# Nanobody variants against a bacterial YdhG-like domain

## The starting design and its pose

The starting design was a 120-residue nanobody (VHH), modelled against a bacterial YdhG-like domain-containing protein.

Target sequence: MSAEVAAYIAALLPAFRDAALTLRAEIAALLPDHIECMSYAMPGFRAPGKAGKMVVGYAAFKHHLGLYPHSGSIIPQINCAPFKTSRSGVLFTPDSPLPPALIEQIIRARQRELAKPAAK

Starting nanobody: QWQLVESGGGLVQAGGSLRLSCTASGFDVEDYFMAWYRQTAGNEREWVAFISFYDIISYAKSVKGRFTISRDNAKNTVYLQMNSLKPEDTAVYYCATNILDPDLNLQGHWGQGTPVTVSS

Computed backbone of the complex, before any changes:
Amino acid sequence: MSAEVAAYIAALLPAFRDAALTLRAEIAALLPDHIECMSYAMPGFRAPGKAGKMVVGYAAFKHHLGLYPHSGSIIPQINCAPFKTSRSGVLFTPDSPLPPALIEQIIRARQRELAKPAAK
Amino acid sequence: QWQLVESGGGLVQAGGSLRLSCTASGFDVEDYFMAWYRQTAGNEREWVAFISFYDIISYAKSVKGRFTISRDNAKNTVYLQMNSLKPEDTAVYYCATNILDPDLNLQGHWGQGTPVTVSS
Repeated sequence: MSAEVAAYIAALLPAFRDAALTLRAEIAALLPDHIECMSYAMPGFRAPGKAGKMVVGYAAFKHHLGLYPHSGSIIPQINCAPFKTSRSGVLFTPDSPLPPALIEQIIRARQRELAKPAAK
Repeated sequence: QWQLVESGGGLVQAGGSLRLSCTASGFDVEDYFMAWYRQTAGNEREWVAFISFYDIISYAKSVKGRFTISRDNAKNTVYLQMNSLKPEDTAVYYCATNILDPDLNLQGHWGQGTPVTVSS
């Protein structure tokens, strides 16, 4: 965990801190070679390399947390029910965490988007 | 429409002090995670301080004990009081927040920046 991400999480109330740590661990397991960083004042992971793009981020707010694939094209194409969504992210609370399968689905969709057009 | 405007930067001798201000419009600073970052030429932005919407505060190791972040909700302003300034504190200082555009327009998370030069 980077010092910056650790400081962000330490500034949260206990229930939100625990939810953020759990989500972070799930993302890190899916992206073991990715670089943890802060982007747009929220923690997340970017693809390896100096020019690696953000794959996913998360943030805490007063009453919820959000998972953000850094793209307006991912969330609209995924069934996130019963969780509230925007074009940029899916929202959850410490009492209603995102299912691991949904987290993976969102991350892999962002990775597929980044692999276009045939850059791989 | 919302924005962040940083001010209060300038030239100061080592050991001196400056107070930076970040005034928000279009949203209330009390509702969001607020941050200060800084950037030197040719480098990535470096985290300096966080203040959560519950007034839980974190500092980067390099500034802890010298810098103080605070919030004045009546003026919709976040401050960075910088004391015992060193030449290595020379940078452009940016205010940031975790407001996301519902349509994933990631623009506008940062102000324009305020330059600080610490002479030895």

Every structure and effect on binding here was computed, and none was measured. Numbering is sequential along each chain, with no antibody scheme applied.

The nanobody lay along the target's N-terminal helix, where its W47, F50, F33, S52 and I56 together covered target E4, A7, Y8 and A11, and its Y37 hydrogen-bonded to E4. Binder D31 and F53 met a second patch, target A60 to K62. CDR3 reached across target Y40, A41, M42 and Y68 toward the loop carrying R87 and S88.

Each step made one edit to the incumbent, the best nanobody so far, and was compared with it.

## CDR1 and CDR2 at the helix and the K62 patch

Step 1 was F33H in CDR1, where the phenylalanine had rested against target Y8 and A11. Binding with F33H was predicted to worsen, and F33 stayed. The variant could not be placed reliably, so its contacts were unknown. A smaller, more polar ring may have suited this nonpolar face of the helix less well.

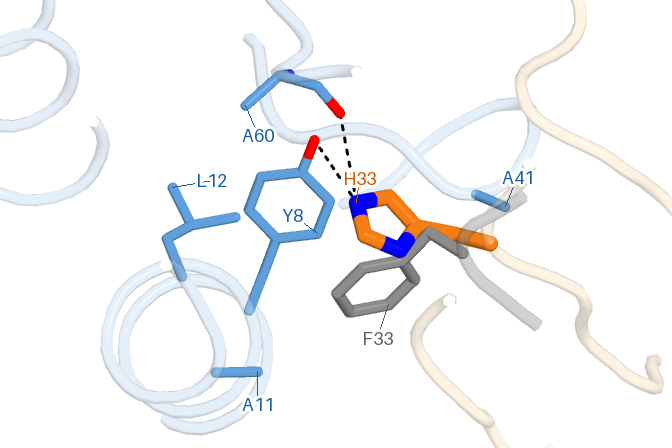
F33H, with the old side chain in gray, the new one in orange, and target Y8, A11, L12, A41 and A60 in blue. The close-ups each come from a single predicted structure, whose polar contacts are dashed; the text counts only contacts that most of the models share.

Step 2, D31E, lengthened a CDR1 acid that formed a salt bridge with target K62. The variant's computed affinity came out about even with the incumbent's, and D31 was retained. Glutamate kept both the bridge and the packing against K62, suggesting that the flexible lysine could accommodate either length.

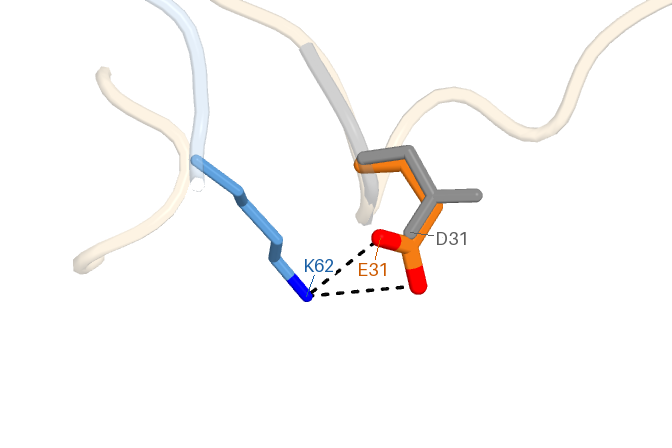
D31E beside target K62.

Step 3 was S52D in CDR2. The serine had touched target A11 and hydrogen-bonded to its backbone. Given S52D, the variant was expected to fall short of the incumbent in binding, and it was dropped. No trustworthy pose emerged. One possible reason was that a charged aspartate cannot donate a hydrogen bond to a backbone carbonyl as serine can.

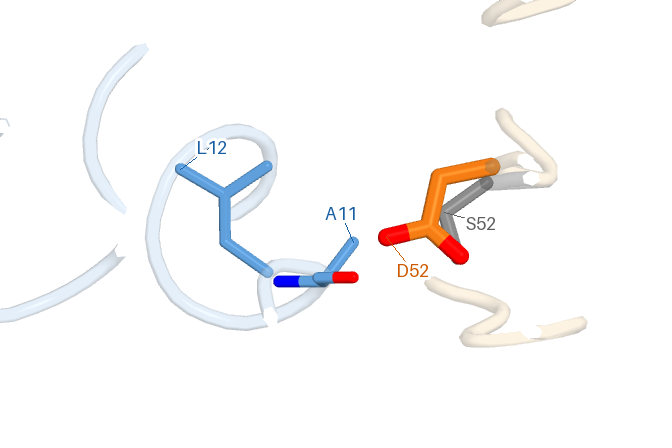
S52D laid onto the earlier design's pose, with target A11 and L12.

Step 4, F53Y, added a hydroxyl to the CDR2 ring lying against target A60, F61 and K62. Taken on its own, F53Y appeared roughly neutral for predicted binding, so the incumbent stood. The pose was uncertain, leaving no contacts to explain the result.

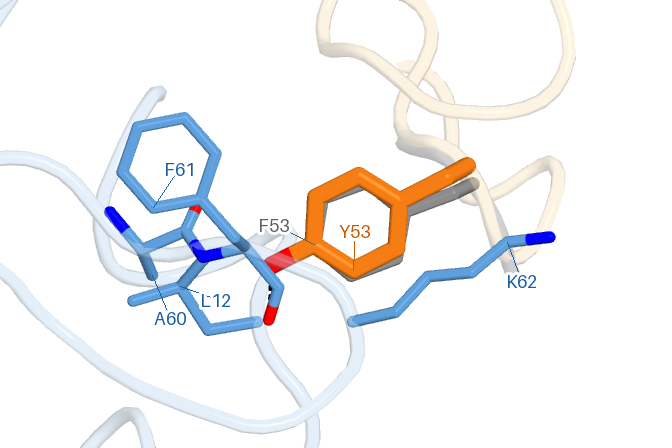
F53Y with target L12, A60, F61 and K62.

Step 5 was S58T, at a CDR2 serine that only grazed target A7. The computed verdict was an improved binder, and S58T entered the incumbent. Threonine hydrogen-bonded to the backbone of target A7 and nestled against A7, A10 and A11. Binder Y54 also gained contact with target K62, and binder I56 with target L13. The added methyl probably filled a shallow space among the alanines while orienting the hydroxyl.

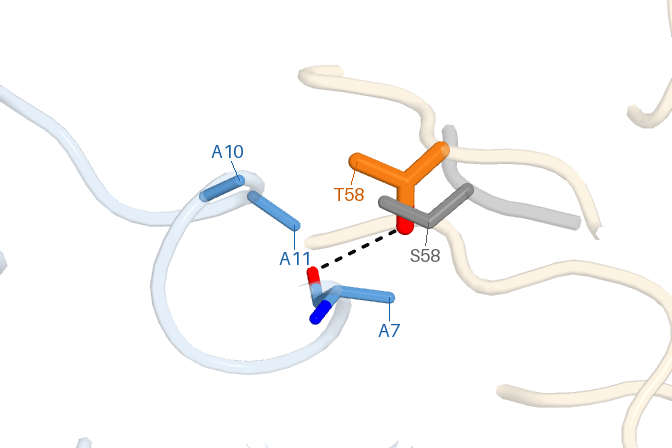
S58T with target A7, A10 and A11.

## CDR3 and the central face around target M38 to M42

Step 6, L104G, removed a CDR3 side chain that leaned on target S88. The model suggested that L104G left affinity far higher than before, and the edit was carried forward. The backbone of G104 hydrogen-bonded to target S86. Binder Y32 gained contact with target F61, binder N98 bonded to the backbone of target S39, and binder Y37 exchanged target E4 for the backbone of Y40. Binder F50 also lost touch with E4. Glycine may have let CDR3 adopt a shape that reseated the wider interface.

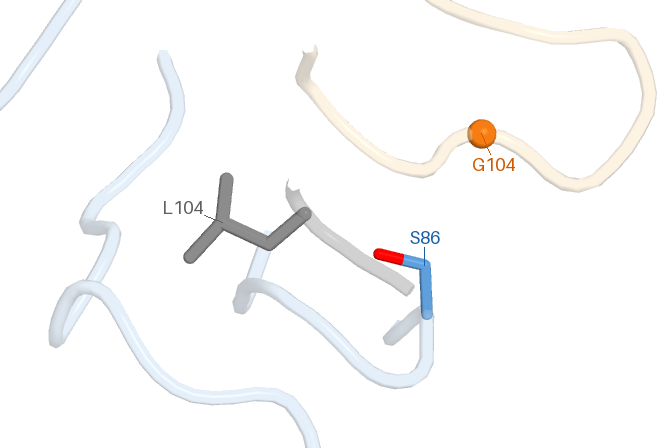
L104G near target S86, with the old binder laid onto the new pose.

Step 7 was N98M in CDR3. The asparagine had hydrogen-bonded to the backbone of target S39, A41 and M42, and packed against A41 and M42. Binding with N98M worsened in the prediction, and N98 stayed. Methionine touched target Y40, A41 and M42 without those bonds, while binder L106 lost contact with target F61. Either the missing amide or the extra length could have been responsible.

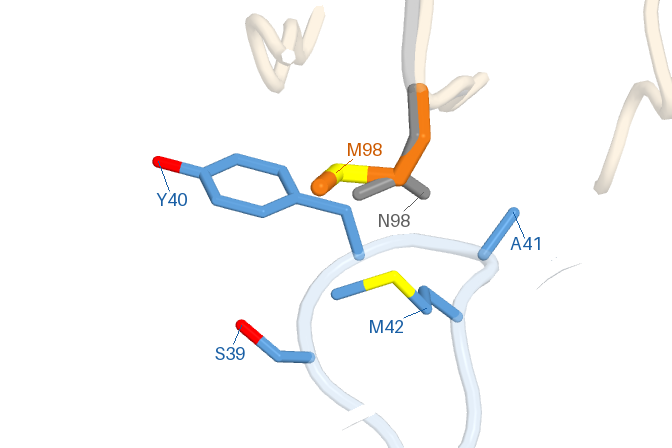
N98M with target S39, Y40, A41 and M42.

Step 8, F50R, put a charge in place of the CDR2 ring covering target A7, Y8 and M38. Set against the incumbent, the variant's predicted affinity came out far behind, and F50 was kept. Arginine formed a salt bridge with target E4 and still touched Y8, but no longer A7 or M38. Binder T58 lost its bond to the helix, and binder Y37 and N98 changed hydrogen-bond partners. The new ion pair apparently could not repay the lost nonpolar packing.

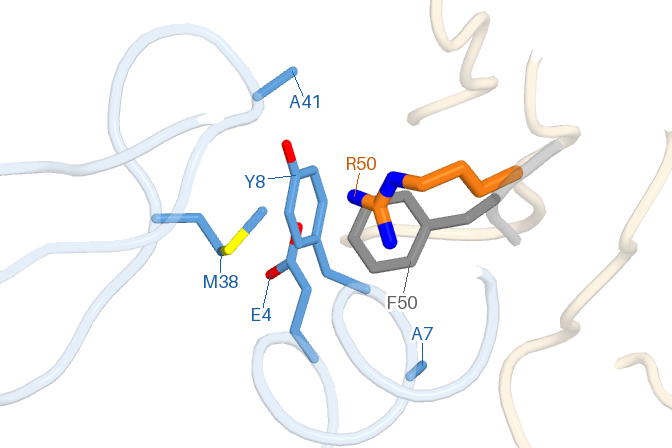
F50R among target E4, A7, Y8, M38 and A41.

Step 9 was N105S, shortening a CDR3 asparagine that hydrogen-bonded to target S86 and the backbone of R87 and S88. With this edit, the variant was expected to bind less well than the incumbent, and it was set aside. Serine bonded only to target S88, probably lacking the amide's reach across the loop.

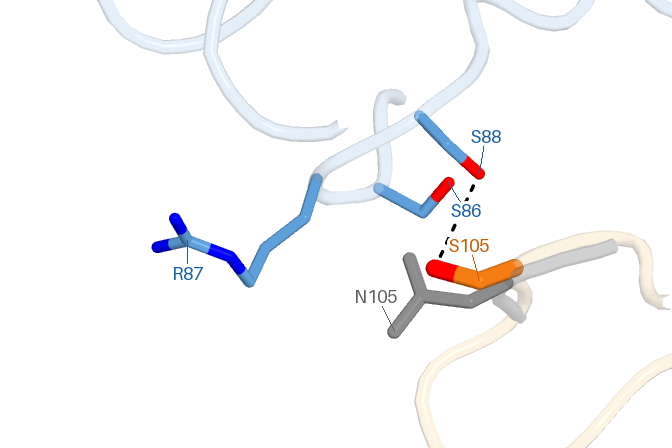
N105S beside target S86, R87 and S88.

Step 10 was A96M at the base of CDR3, where alanine sat against target Y40. On its own, A96M appeared to disfavor predicted binding strongly, and A96 remained. Methionine reached target A41 as well as Y40. However, binder Y37 and N98 lost their respective bonds to the backbone of target Y40 and S39, and binder Y32 left target F61. Despite some new contacts elsewhere, the bulk seemed to have disturbed a close fit.

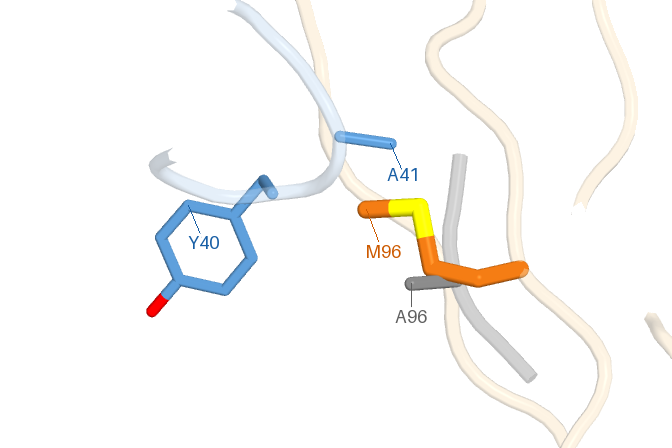
A96M with target Y40 and A41.

Step 11, G108W, placed a large ring at a CDR3 glycine that had scarcely met target Y40. The modelled verdict was a greatly impaired binder, so the incumbent was unchanged. Tryptophan did lie against Y40, but binder N98 lost its bonds to the backbone of target S39 and M42 and its packing against A41. The indole may have wedged CDR3 away from this segment.

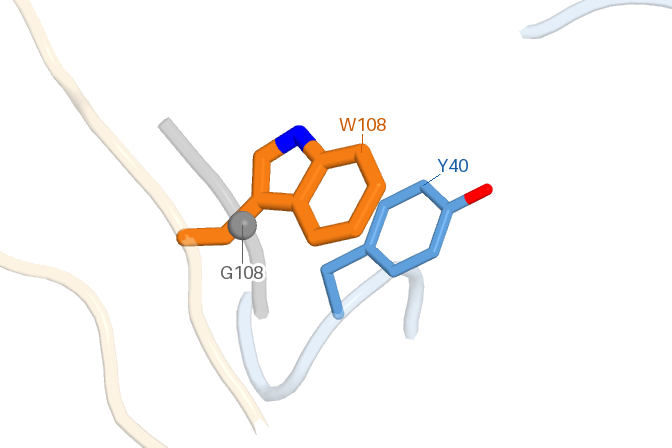
G108W beside target Y40.

## CDR2 and CDR3 across the binding face

Step 12 was T58W. The threonine had touched target A7 and A10 and hydrogen-bonded to the A7 backbone. The model put affinity lower than before, and T58 stayed. Tryptophan covered target A7, A10 and A11 without that bond, and binder S52 lost its own bond to the A11 backbone. Broader coverage was apparently a poor trade for these polar anchors.

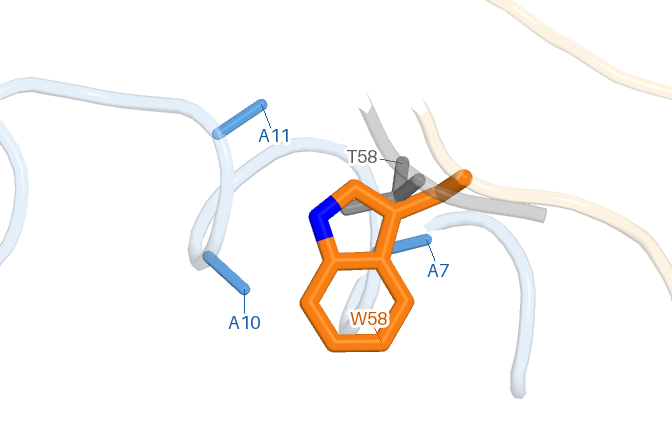
T58W with target A7, A10 and A11.

Step 13, N98V, returned to the asparagine bonded to the backbone of target S39, A41 and M42. Binding with N98V was predicted to hold about level, and the edit was not adopted. Valine kept the packing against target A41 and M42 with none of the hydrogen bonds. Compact nonpolar contact could apparently stand in for them, which made methionine's length the likelier problem in step 7.

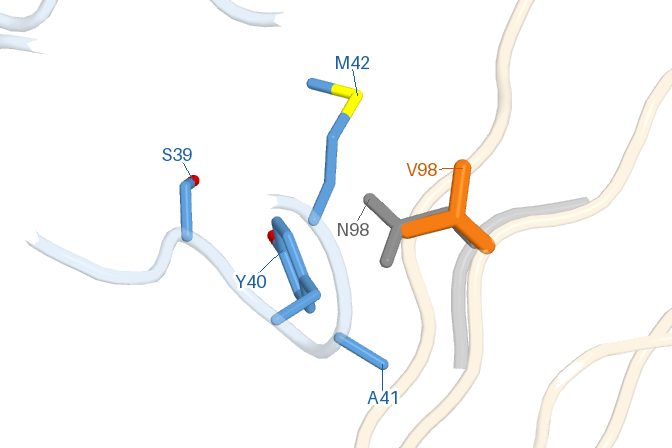
N98V with target S39, Y40, A41 and M42.

Step 14 was F53R, at the ring resting on target A60, F61 and K62. The computed affinity of this variant trailed the incumbent's by a wide margin, and it was discarded. Arginine touched only K62, bringing like charges together, and binder D31 lost its salt bridge to that lysine. Repulsion and the broken ion pair were the likely costs.

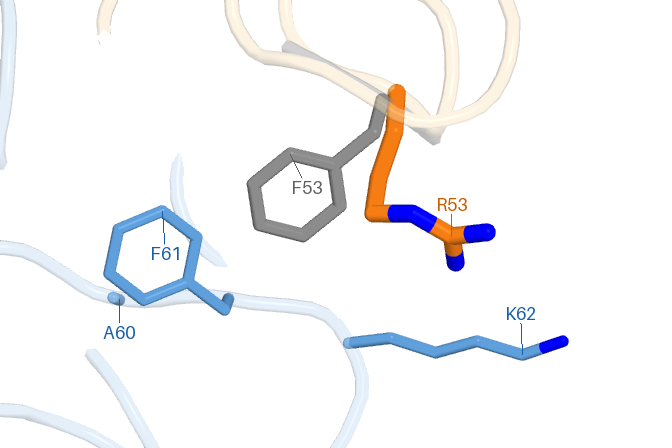
F53R with target A60, F61 and K62.

Step 15, D103N, neutralized a CDR3 aspartate that just brushed target S86. Given D103N, the variant was expected to roughly equal the incumbent in binding, and D103 was left in place. Asparagine was equally peripheral, suggesting that the charge here mattered little.

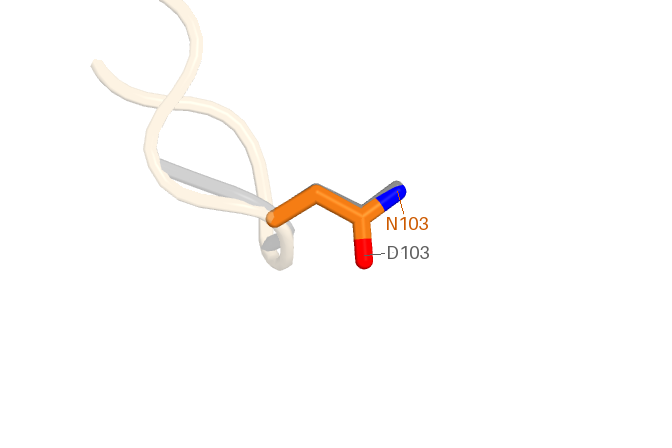
D103N, with no target residue close enough to be drawn.

Step 16 was T58L, replacing the threonine that lay against target A7 and A10 and bonded to the A7 backbone. Taken alone, T58L appeared to disfavor binding in the model, and it was not kept. Leucine contacted target A7, A10 and A11 but made no hydrogen bond. As with tryptophan, packing alone seemed unable to replace a small, well-positioned hydroxyl.

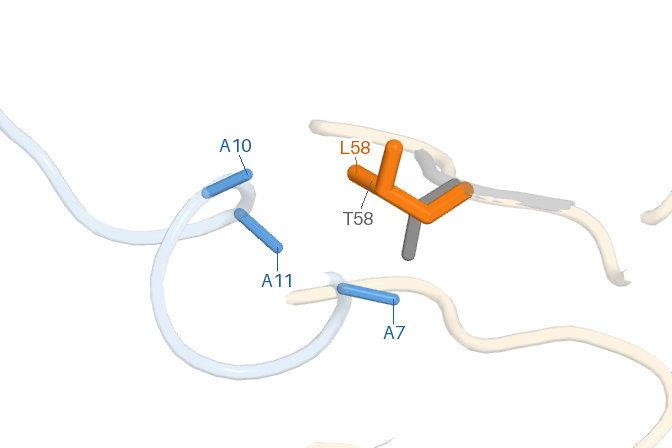
T58L with target A7, A10 and A11.

Step 17 was G108R, at the glycine in marginal contact with target Y40. The predicted verdict was an impaired binder, and G108 stayed. Arginine lay against Y40 and hydrogen-bonded to target S39 and H70. Nearby contacts shifted: binder Y37 lost its bond to the backbone of target Y40, and binder N98 traded target S39 for Y40 and stopped packing against A41. Both large replacements for G108 thus seemed to unsettle their neighbors, with arginine's new bonds perhaps offsetting part of the cost.

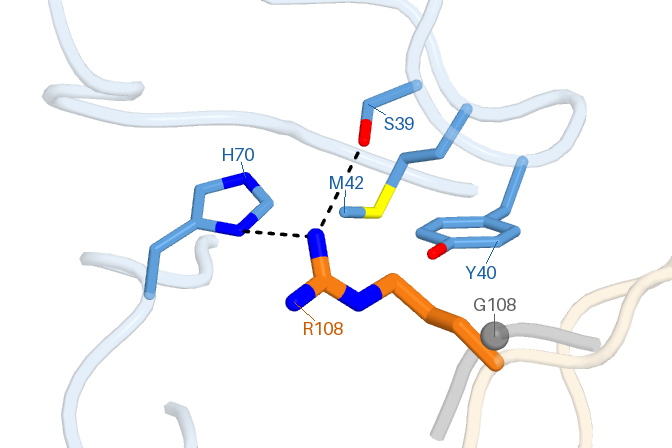
G108R with target S39, Y40, M42 and H70.

Step 18, F53Q, put a neutral amide in place of the ring against target A60, F61 and K62. The model suggested that F53Q left affinity higher than before, and the variant became the incumbent. Glutamine hydrogen-bonded to the backbone of target A60 and F61 while still packing against F61 and K62. Binder Y54 gained contact with target L12 and F16, and binder R45 bonded to the backbone of target M38. The amide probably satisfied backbone groups that an aromatic ring could only cover, without bringing arginine's charge.

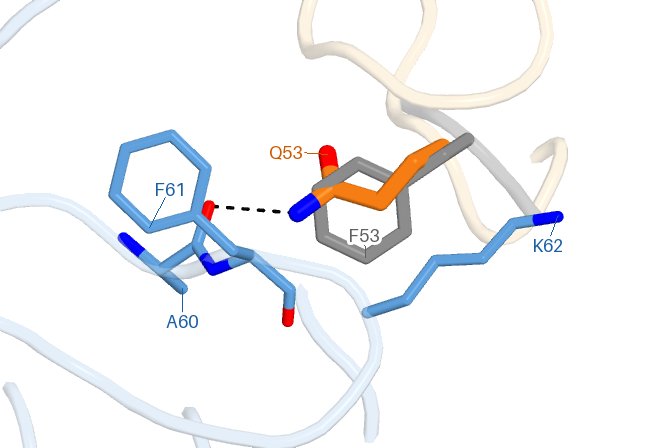
F53Q with target A60, F61 and K62.

## The final interface

The best design of the series carried S58T, L104G and F53Q. It was predicted to bind far better than the start, and its interface was modelled with confidence.

Final nanobody: QWQLVESGGGLVQAGGSLRLSCTASGFDVEDYFMAWYRQTAGNEREWVAFISQYDIITYAKSVKGRFTISRDNAKNTVYLQMNSLKPEDTAVYYCATNILDPDGNLQGHWGQGTPVTVSS

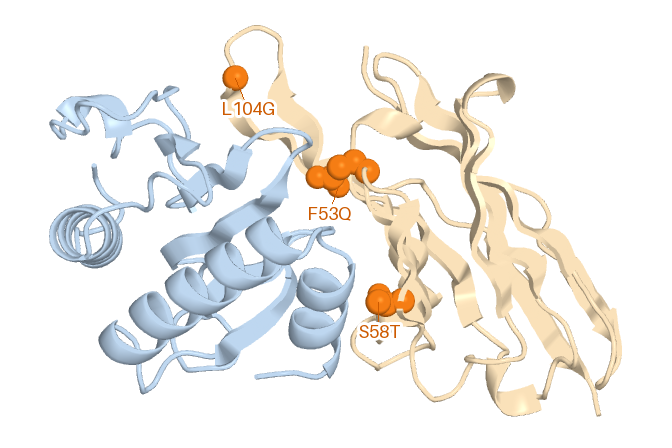
The whole final complex, with the target in pale blue, the binder in pale orange, and the side chains that differ from the start as orange spheres.

## What this target wants from a binder

Along the target helix, the predictions favored nonpolar rings at binder positions 33 and 50, beside target Y8, and small hydroxyl side chains bonded to the backbone: serine at 52 and threonine at 58. At target A60 to K62, they favored a neutral amide at binder position 53, while either acid at 31 maintained the salt bridge.

Near target Y40, the predictions preferred compact binder residues: alanine at 96, asparagine or valine at 98, and glycine at 108. At the target's S86 to S88 loop, they favored glycine at binder position 104, the largest predicted gain, with asparagine at 105.

The changes to avoid, on this evidence, were positive charge at binder 50 or 53, aspartate at 52, histidine at 33, serine at 105, and long or bulky side chains at 58, 96, 98 or 108. Several larger residues added contacts of their own yet lowered predicted affinity, so a new contact had to be weighed against the packing and backbone hydrogen bonds it displaced.